# Redesigning a minibinder against antibiotic biosynthesis monooxygenase

The target was a bacterial antibiotic biosynthesis monooxygenase.

Target sequence: MHVVIFEVEPTADGKPRYLEIAGELRAELQNIDGFLSIERFQSLNDEGRMLSLSYWRDAEAIAAWRANGSHRLAQAEGRRELFADYRIRIAEVVRDYTMTDRAEAPQAPPDETS

Starting binder: SKEEEVDRRAQTLIRLMERLYEKADEKDKGEIRAFALLLPEFLTLAGGNYDVLGRIIKIIARAMLRVAEDVDDEEAKEELRELIEN

Modelled complex:
């Protein structure tokens, strides 16, 4: 499983519209084979900063992005007033578990029950 | 190829967003900025899925058409309608 991490800084006045548009565009991602989920988070330490996390089945689900499209968008980003800076990280999820779903959790010693 | 067609359409959309941004009042500038913040993310995430890329481009083009009407830019309106219809 892979995660794509976007960091962006919408303006305070623009944030409600940004979130509304993000919701509309999110529906289109559901049609992509290998897309699992996306969610947005507000930084508690920096009200101007938002995080977008998306989860993908494998690297191939996101690999086509690197073909050409991103480089051409980056060239268009020369106008900073319109296209704000952002940061993207792509990472592999090494373990995925919850309080109740323990299949990938680190194994605890069984000594407590014996 | 479908990739070249989608790239051309995306570049047209970006150019039109920049053109409209120069003419827009502050309310319409805010609209364009909100889409511009999301465009790198969603075009990245859509990747080589050209059907999804095409629909994202059309969603944004429809919003930019409203801005083009506000600023009375007939050339931008015509180009945006073409993006929406094709």
């Amino acid at each position: 499983m892979h995660v794509v991490i976007f960091e962006v800084e919408p303006t305070a006045d623009g944030k409600p519209r940004y979130l509304e548009i993000a919701g509309e565009l999110r529906a289109e991602l559901q049609n992509i084979d290998g897309f699992l989920s996306i969610e947005r988070f507000q930084s508690l330490n920096d009200e101007g900063r938002m995080l977008s996390l998306s989860y993908w089945r494998d690297a191939e689900a996101i690999a086509a992005w690197r073909a050409n499209g991103s480089h051409r968008l980056a060239q268009a980003e020369g106008r900073r007033e319109l296209f704000a800076d952002y940061r993207i990280r792509i990472a592999e999820v090494v373990r995925d578990y919850t309080m109740t779903d323990r299949a990938e959790a680190p194994q605890a010693p069984p000594d407590e029950t014996s | 190829s479908k990739e070249e067609e989608v790239d051309r359409r995306a570049q047209t959309l970006i150019r039109l967003m920049e053109r409209l941004y120069e003419k827009a009042d502050e309310k319409d500038k805010g609209e364009i900025r909100a889409f511009a913040l999301l465009l790198p993310e969603f075009l990245t995430l859509a990747g080589g899925n050209y059907d999804v890329l095409g629909r994202i481009i059309k969603i944004i083009a429809r919003a930019m058409l409203r801005v083009a009407e506000d600023v009375d830019d007939e050339e931008a309106k015509e180009e945006l309608r073409e993006l929406i219809e094709n």

All structures and effects on binding described here were computed, not measured.

## Round 1: L37F

Binder L37, in helix 2, rested against the target's P10 and Y18. Of the starting design and its L37F variant, the predicted better binder was the starting design, which remained the baseline. The ring additionally reached target T11, F83 and A84, but touching more did not help, perhaps because this spot suits a smaller side chain.

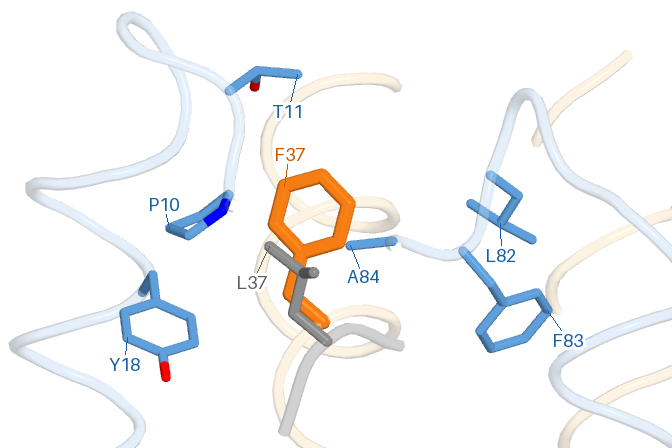
L37F, with the old side chain gray, the new one orange, and target residues including P10, Y18 and F83 blue. These views use one predicted model apiece and draw its polar contacts as dashes; the text follows the consensus of the predictions, so the two can differ.

## Round 2: R33H

R33, also in binder helix 2, only grazed target L82. With histidine in its place, predicted affinity climbed, and R33H entered the baseline. H33 lay against target T11, while binder E41 gained a hydrogen bond to target Y18. The shorter side chain may have let the helix settle more favorably.

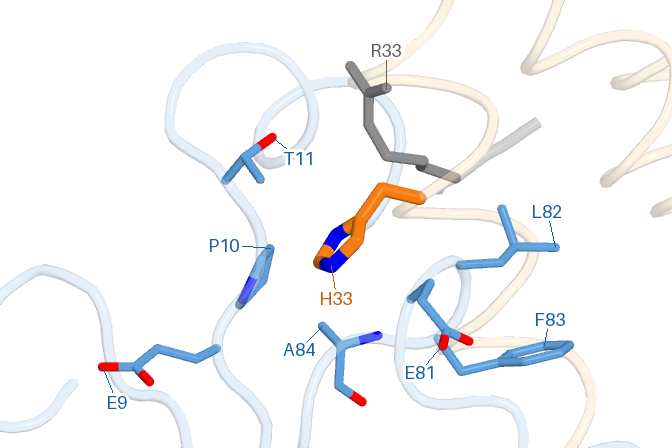
R33H beside target T11, L82 and A84.

## Round 3: I14V, A36G and F42H

Binder I14 in helix 1 touched target A76 and F83. In helix 2, A36 met target F83, and F42 met target A22, L25, L29 and R40. Together the replacements were predicted to benefit binding, and all were carried forward.

V14 kept only F83, and G36 made little contact. H42 stayed against L25 and L29 and hydrogen-bonded to R40, suggesting a good match for a partly polar site, although this round alone could not apportion credit.

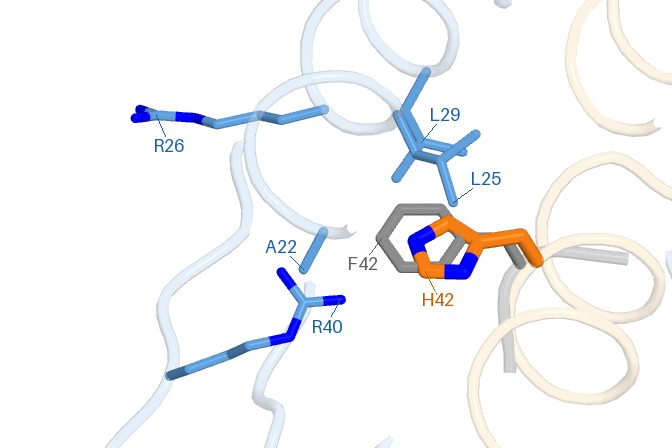
F42H among target L25, L29 and R40.

## Round 4: H42F

This replacement restored phenylalanine at binder position 42, where histidine touched target L25 and L29 and hydrogen-bonded to R40. Between baseline and revertant, the prediction favored the baseline, so H42 stayed. Phenylalanine regained target A22 but could not form the hydrogen bond. Tested in isolation, the position preferred histidine, plausibly because a smaller, polar ring sits better beside arginine.

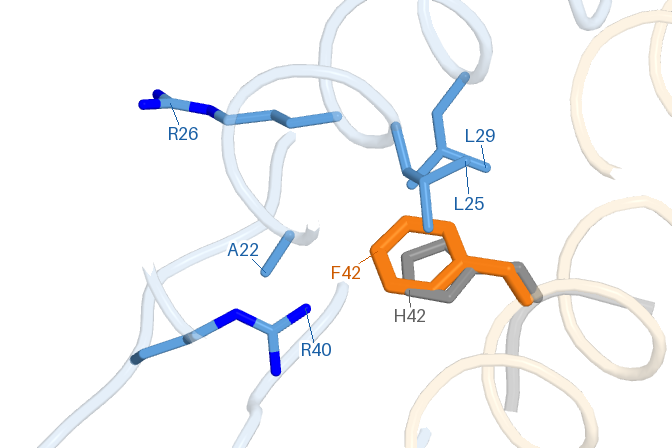
H42F among target A22, L25, L29 and R40.

## Round 5: T44F

Binder T44, late in helix 2, leaned on target F6. With phenylalanine there, modelled affinity was essentially preserved, and the baseline kept threonine. F44 retained F6 and added target W65, G69, L73 and I88. There was apparently room for a ring, but the contacts did not explain why filling it brought no gain.

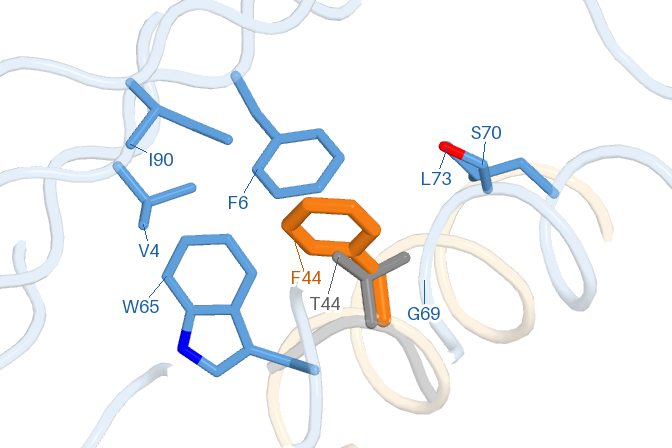
T44F near target F6, W65, G69 and L73.

## Round 6: F35Y, E41D and R66G

Binder F35 in helix 2 and R66 in helix 3 both lay against target R17. E41, in helix 2, touched target F6, hydrogen-bonded to Y18 and S52, and formed a salt bridge with R40. The combination was predicted to be severely detrimental and was dropped.

The variant could not be placed reliably on the target. Aspartate may have been too short to reach the glutamate's partners, but either other replacement could have been responsible.

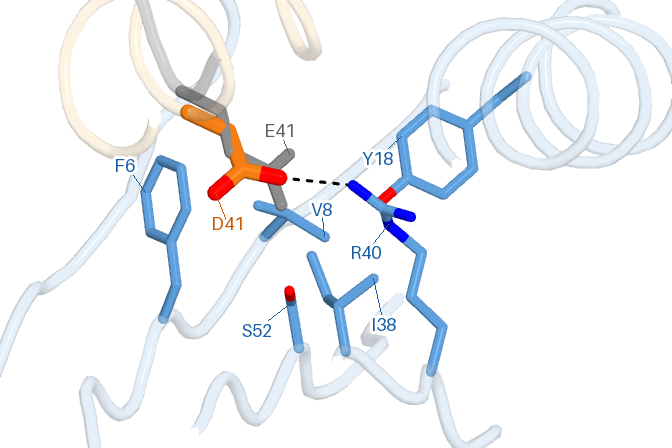
E41D with target F6, Y18, R40 and S52.

## Round 7: R66E

Binder R66 held its positive charge close to that of target R17, and R66E reversed it. Neither baseline nor variant emerged as the better predicted binder, so R66 remained. E66 formed a salt bridge with R17, and binder R62 paired with target E24. Such pairs may gain little where water competes for the charges.

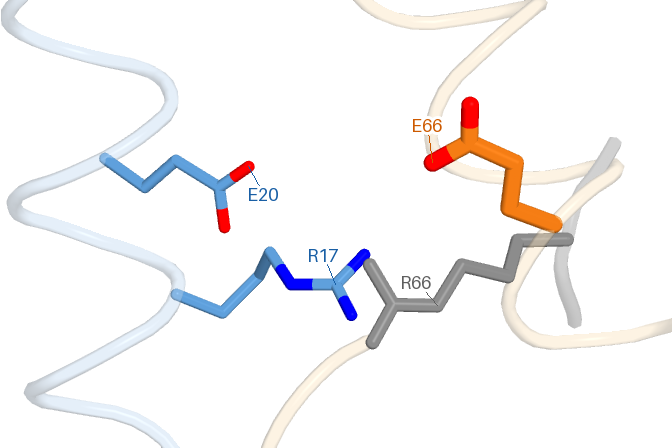
R66E near target R17 and E20.

## Round 8: A34S, L37T and H42G

Along binder helix 2, A34 touched target G14 and Y18, L37 touched target P10, Y18 and A84, and H42 engaged target L25, L29 and R40. With all three replaced, predicted affinity fell sharply, and the baseline stood.

S34 and T37 hydrogen-bonded to the target backbone at G14 and A84, respectively, while G42 scarcely reached L25. The new bonds probably could not repay the loss of the histidine and of nonpolar surface, though the effects were not separated.

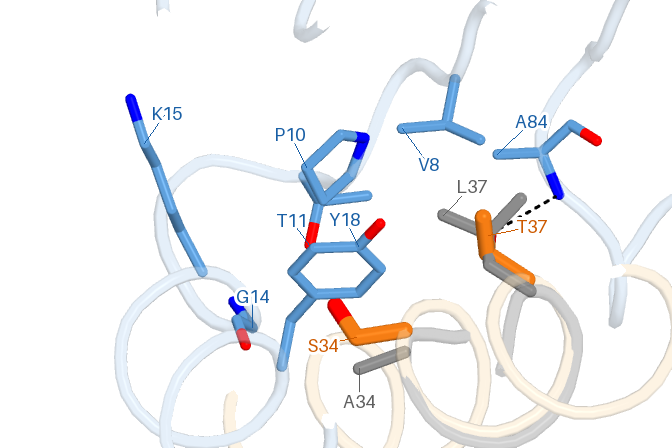
L37T and A34S with target V8, G14, Y18 and A84.

## Round 9: E18L

Binder E18, in helix 1, lay against target R79 and L82. E18L was predicted to be neutral for binding and was not adopted. Leucine kept L82 but lost R79, so a better hydrophobic match may have been offset by giving up an acid near the arginine.

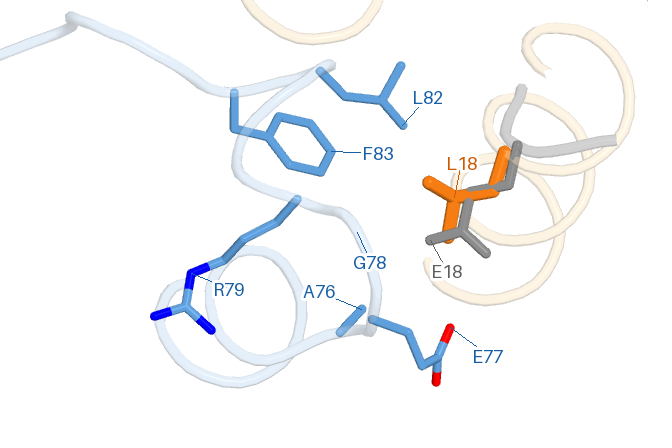
E18L beside target R79 and L82.

## Round 10: Q11M

Q11, in binder helix 1, merely brushed target R72 and L73. Of the baseline and the Q11M variant, neither was expected to bind better, and glutamine stayed. Methionine only skimmed L73, so there was probably little interaction to lose or gain in this exchange.

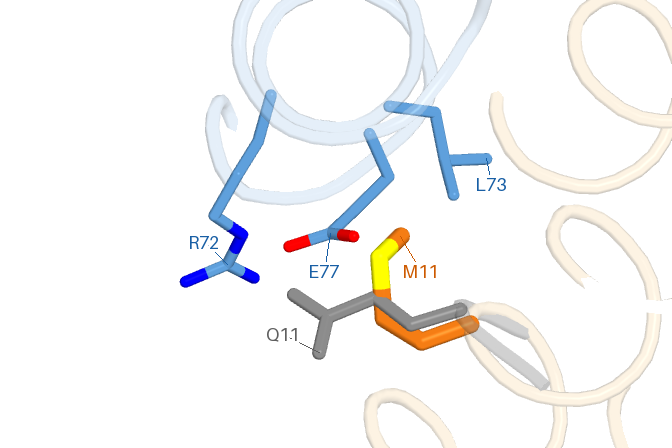
Q11M near target R72 and L73.

## Round 11: L39V, L45I and N49S

In binder helix 2, L39 touched target L73, and L45 nestled among target V4, F6, L29 and W56. N49, in the following loop, met target I32. With these replacements, computed affinity dropped steeply, and none was kept.

S49 still met I32, but V39 had no consistent partner, I45 lost V4 and F6, and binder H42 lost its hydrogen bond to target R40. The β-branched residues may have fitted less well than the leucines, and they also tend to favor helices less.

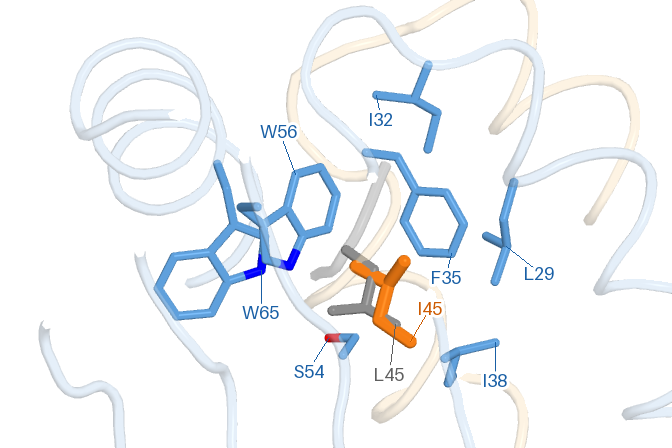
L45I among target L29, I32 and W56.

## Round 12: E26K

Binder E26, early in helix 2, made only glancing contact with target D13. Relative to the baseline, E26K was computed to be neutral, and it was left out. Lysine reached D13 and formed a salt bridge, but this pair at the edge of the interface was probably too exposed to matter much.

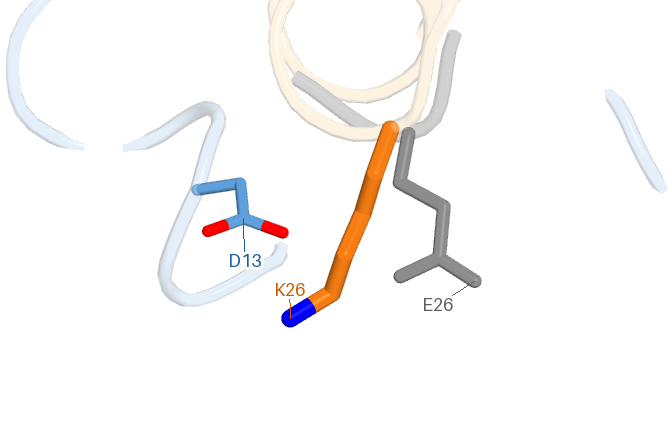
E26K beside target D13.

## Round 13: Y21F, L39Q and A46V

Binder Y21 in helix 1 rested on target L82. In helix 2, L39 touched target L73 and A46 grazed target I32. Between the baseline and this variant, the baseline was by far the better predicted binder and was retained.

No dependable bound arrangement emerged, leaving no new contacts to interpret. A polar glutamine facing L73 is one possible cause, but it was never tested alone.

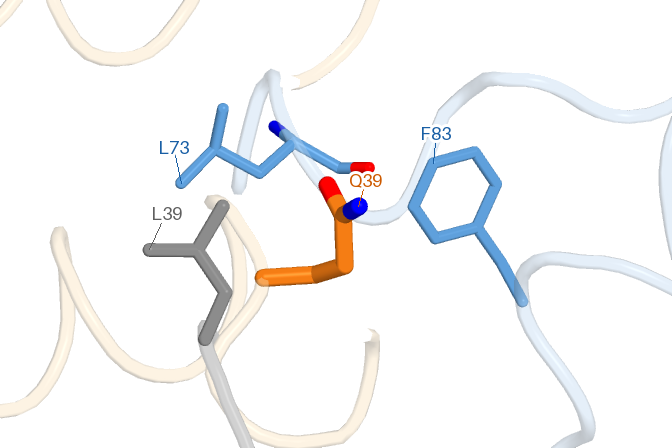
L39Q near target L73 and F83, with the variant superimposed on the baseline's pose.

## Round 14: E18L, L38F and G47L

Binder E18 touched target R79 and L82, while L38 in helix 2 sat among target Y18, I21, A22 and L25. The binder's loop residue G47 hardly reached target A64 and W65. Once these were replaced, predicted affinity plunged, and the set was discarded.

F38 kept the leucine's partners, L47 met target A61, I62 and W65, and L18 met target G78, E81 and L82. However, binder H42 lost its hold on target L29 and R40. Since E18L alone had been neutral, added bulk at 38 or 47 may have displaced helix 2.

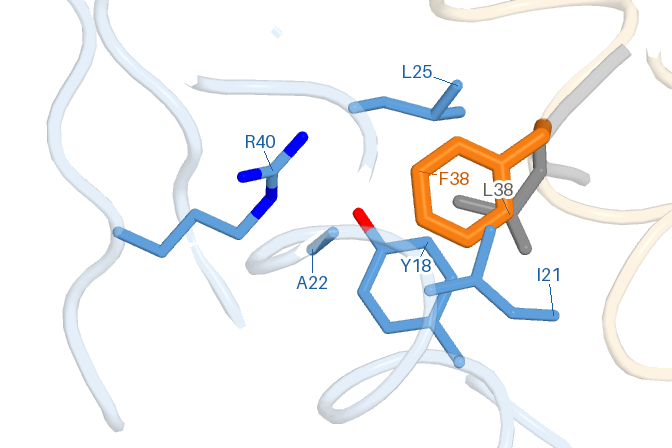
L38F among target Y18, I21, A22 and L25.

## Round 15: D7E, L37V and R66N

Binder D7, in helix 1, formed a salt bridge with target R72. L37 touched target P10, Y18 and A84, and R66 adjoined target R17. The set was predicted to be neutral, leaving the baseline unchanged.

E7 found no lasting partner, N66 largely withdrew from R17, and V37 traded A84 for target V8. The lost contacts seemed dispensable, unless opposing effects cancelled.

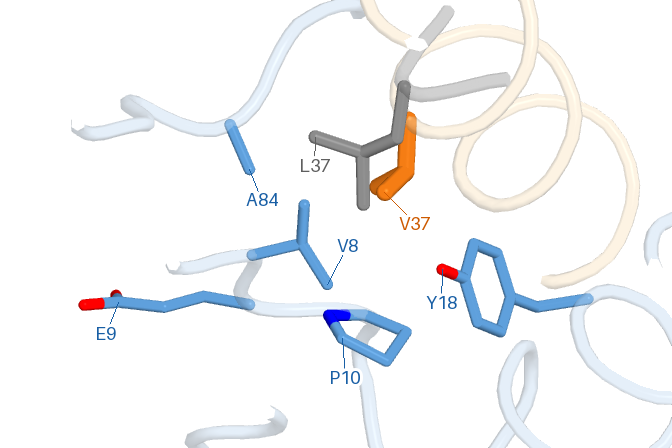
L37V with target V8, P10, Y18 and A84.

## Round 16: F35H

The ring of binder F35 lay against target R17, and histidine alone replaced it. Of the two designs, the baseline was expected to bind far better, so F35 stayed. Modelling gave the variant no trustworthy position on the target. The R17 contact hardly explained so large an effect; the hydrophobic ring may also have supported the binder's own fold.

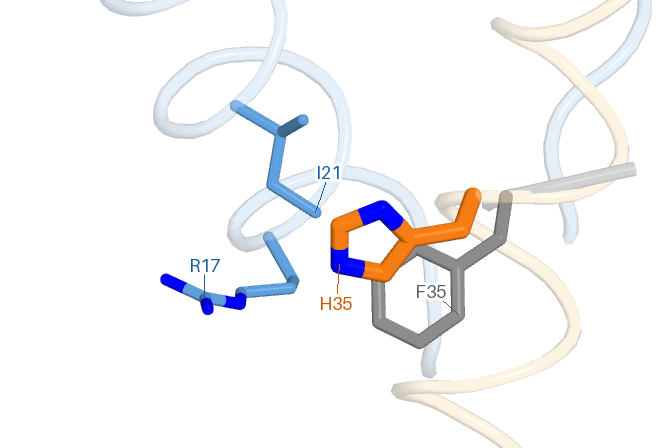
F35H beside target R17 and I21.

## Round 17: G36A

Binder G36 lay just within reach of target L82 and F83. With the original alanine restored, predicted affinity held steady, and the baseline kept glycine. The methyl group settled against L82 and F83, while binder L45 lost target F6. Either small residue seemed acceptable, suggesting that A36G had contributed little in round 3.

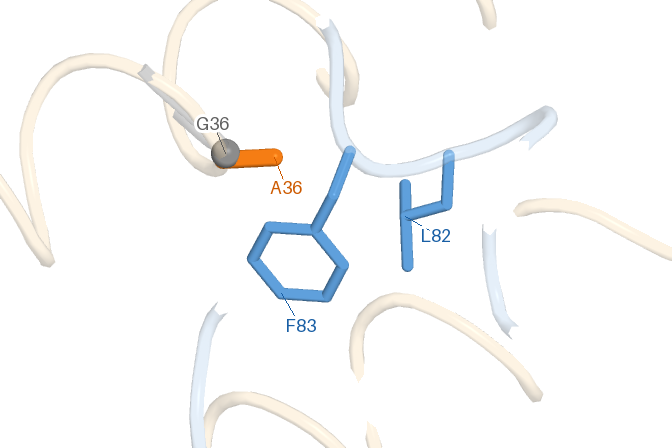
G36A beside target L82 and F83.

## Round 18: Q11E, E26K and E31L

Binder Q11 brushed target R72 and L73, and E26 brushed target D13. E31, in helix 2, lay against target R17 and formed a salt bridge with it. The combination was predicted to harm binding greatly and was not kept.

E11 grazed target Q75 and R79, K26 paired with D13, and L31 touched R17 without the salt bridge. Binder H42 lost its bond to target R40, and binder T44 and L45 lost target F6. E26K alone had been neutral, so suspicion fell on the other replacements or their combination.

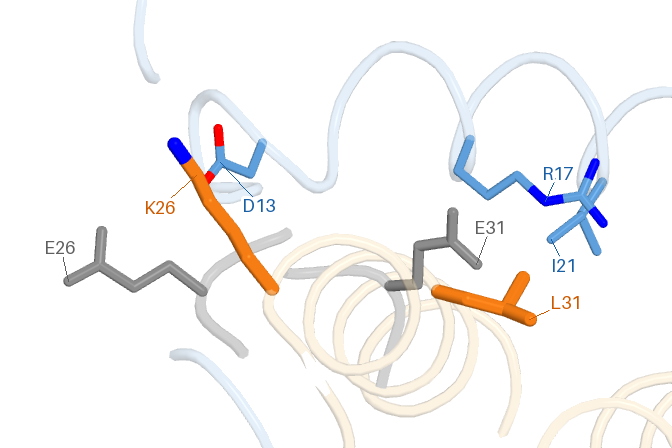
E31L and E26K with target D13, R17 and I21.

## Round 19: Q11E, P40I and G48N

Binder Q11 lightly touched target R72 and L73, P40 in helix 2 rested on target Y86, and the loop's G48 grazed target A64. Of baseline and variant, the predicted better binder was the variant, and all three replacements were carried forward.

E11 hydrogen-bonded to target Q75, N48 settled on A64, and I40 kept Y86 while adding target F6, L73 and F83. Isoleucine plausibly filled a hydrophobic hollow and relieved the helix of a proline, though no replacement was isolated. The presence of Q11E made E31L the likelier problem in round 18, yet binder E31 lost its salt bridge here too, so that bond alone could not explain the earlier drop.

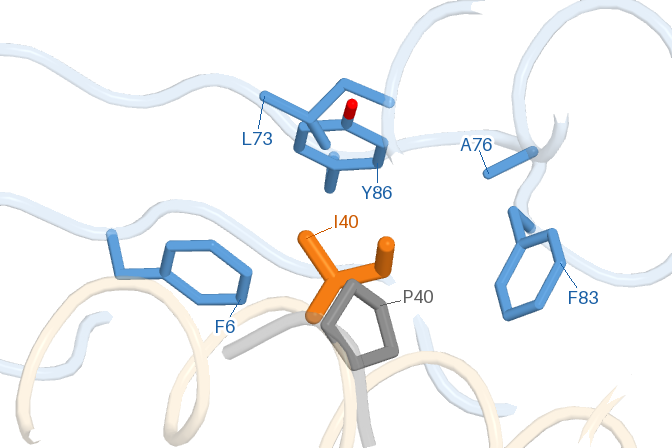
P40I among target F6, L73, F83 and Y86.

## The resulting design

The round 19 variant was the best overall and was predicted to bind far better than the starting design. It carried Q11E, I14V, R33H, A36G, P40I, F42H and G48N.

Final binder: SKEEEVDRRAETLVRLMERLYEKADEKDKGEIHAFGLLLIEHLTLAGNNYDVLGRIIKIIARAMLRVAEDVDDEEAKEELRELIEN

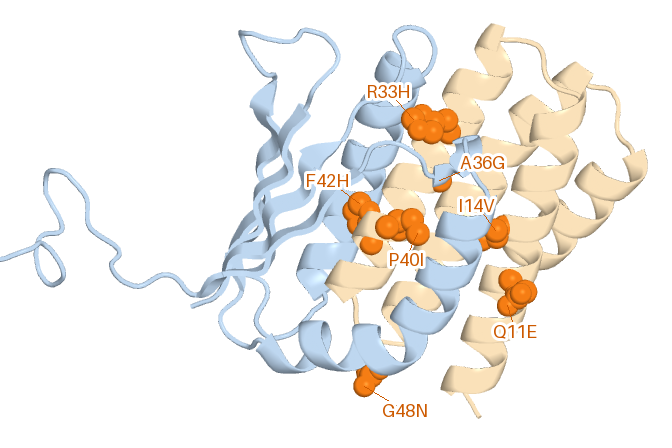
The final complex, with the target pale blue, the binder pale orange and side chains that differ from the start as orange spheres.

## What this target wants from a binder

The predictions favored an interface carried by binder helix 2, with phenylalanine at 35, a modest aliphatic residue at 37, leucines at 38, 39 and 45, and isoleucine at 40. Within that hydrophobic stretch, binder E41 reached target Y18, R40 and S52. Support for positions 38 to 41 and 45 came only from contacts and combined replacements. Single replacements supported F35 and the histidines at 33 and 42. In the final model, H33 bonded to the backbone of target A84, while H42 showed no bond to target R40, so its size and polarity may have mattered more than that bond.

The predictions disfavored histidine at 35 and phenylalanine at 37 or 42. They strongly disfavored several combinations, including those that shortened E41, removed the H42 side chain, put leucine at 31 or 47, or replaced L38, L39 or L45. New peripheral salt bridges from 26 or 66 and a large ring at 44 were tolerated but brought no predicted gain.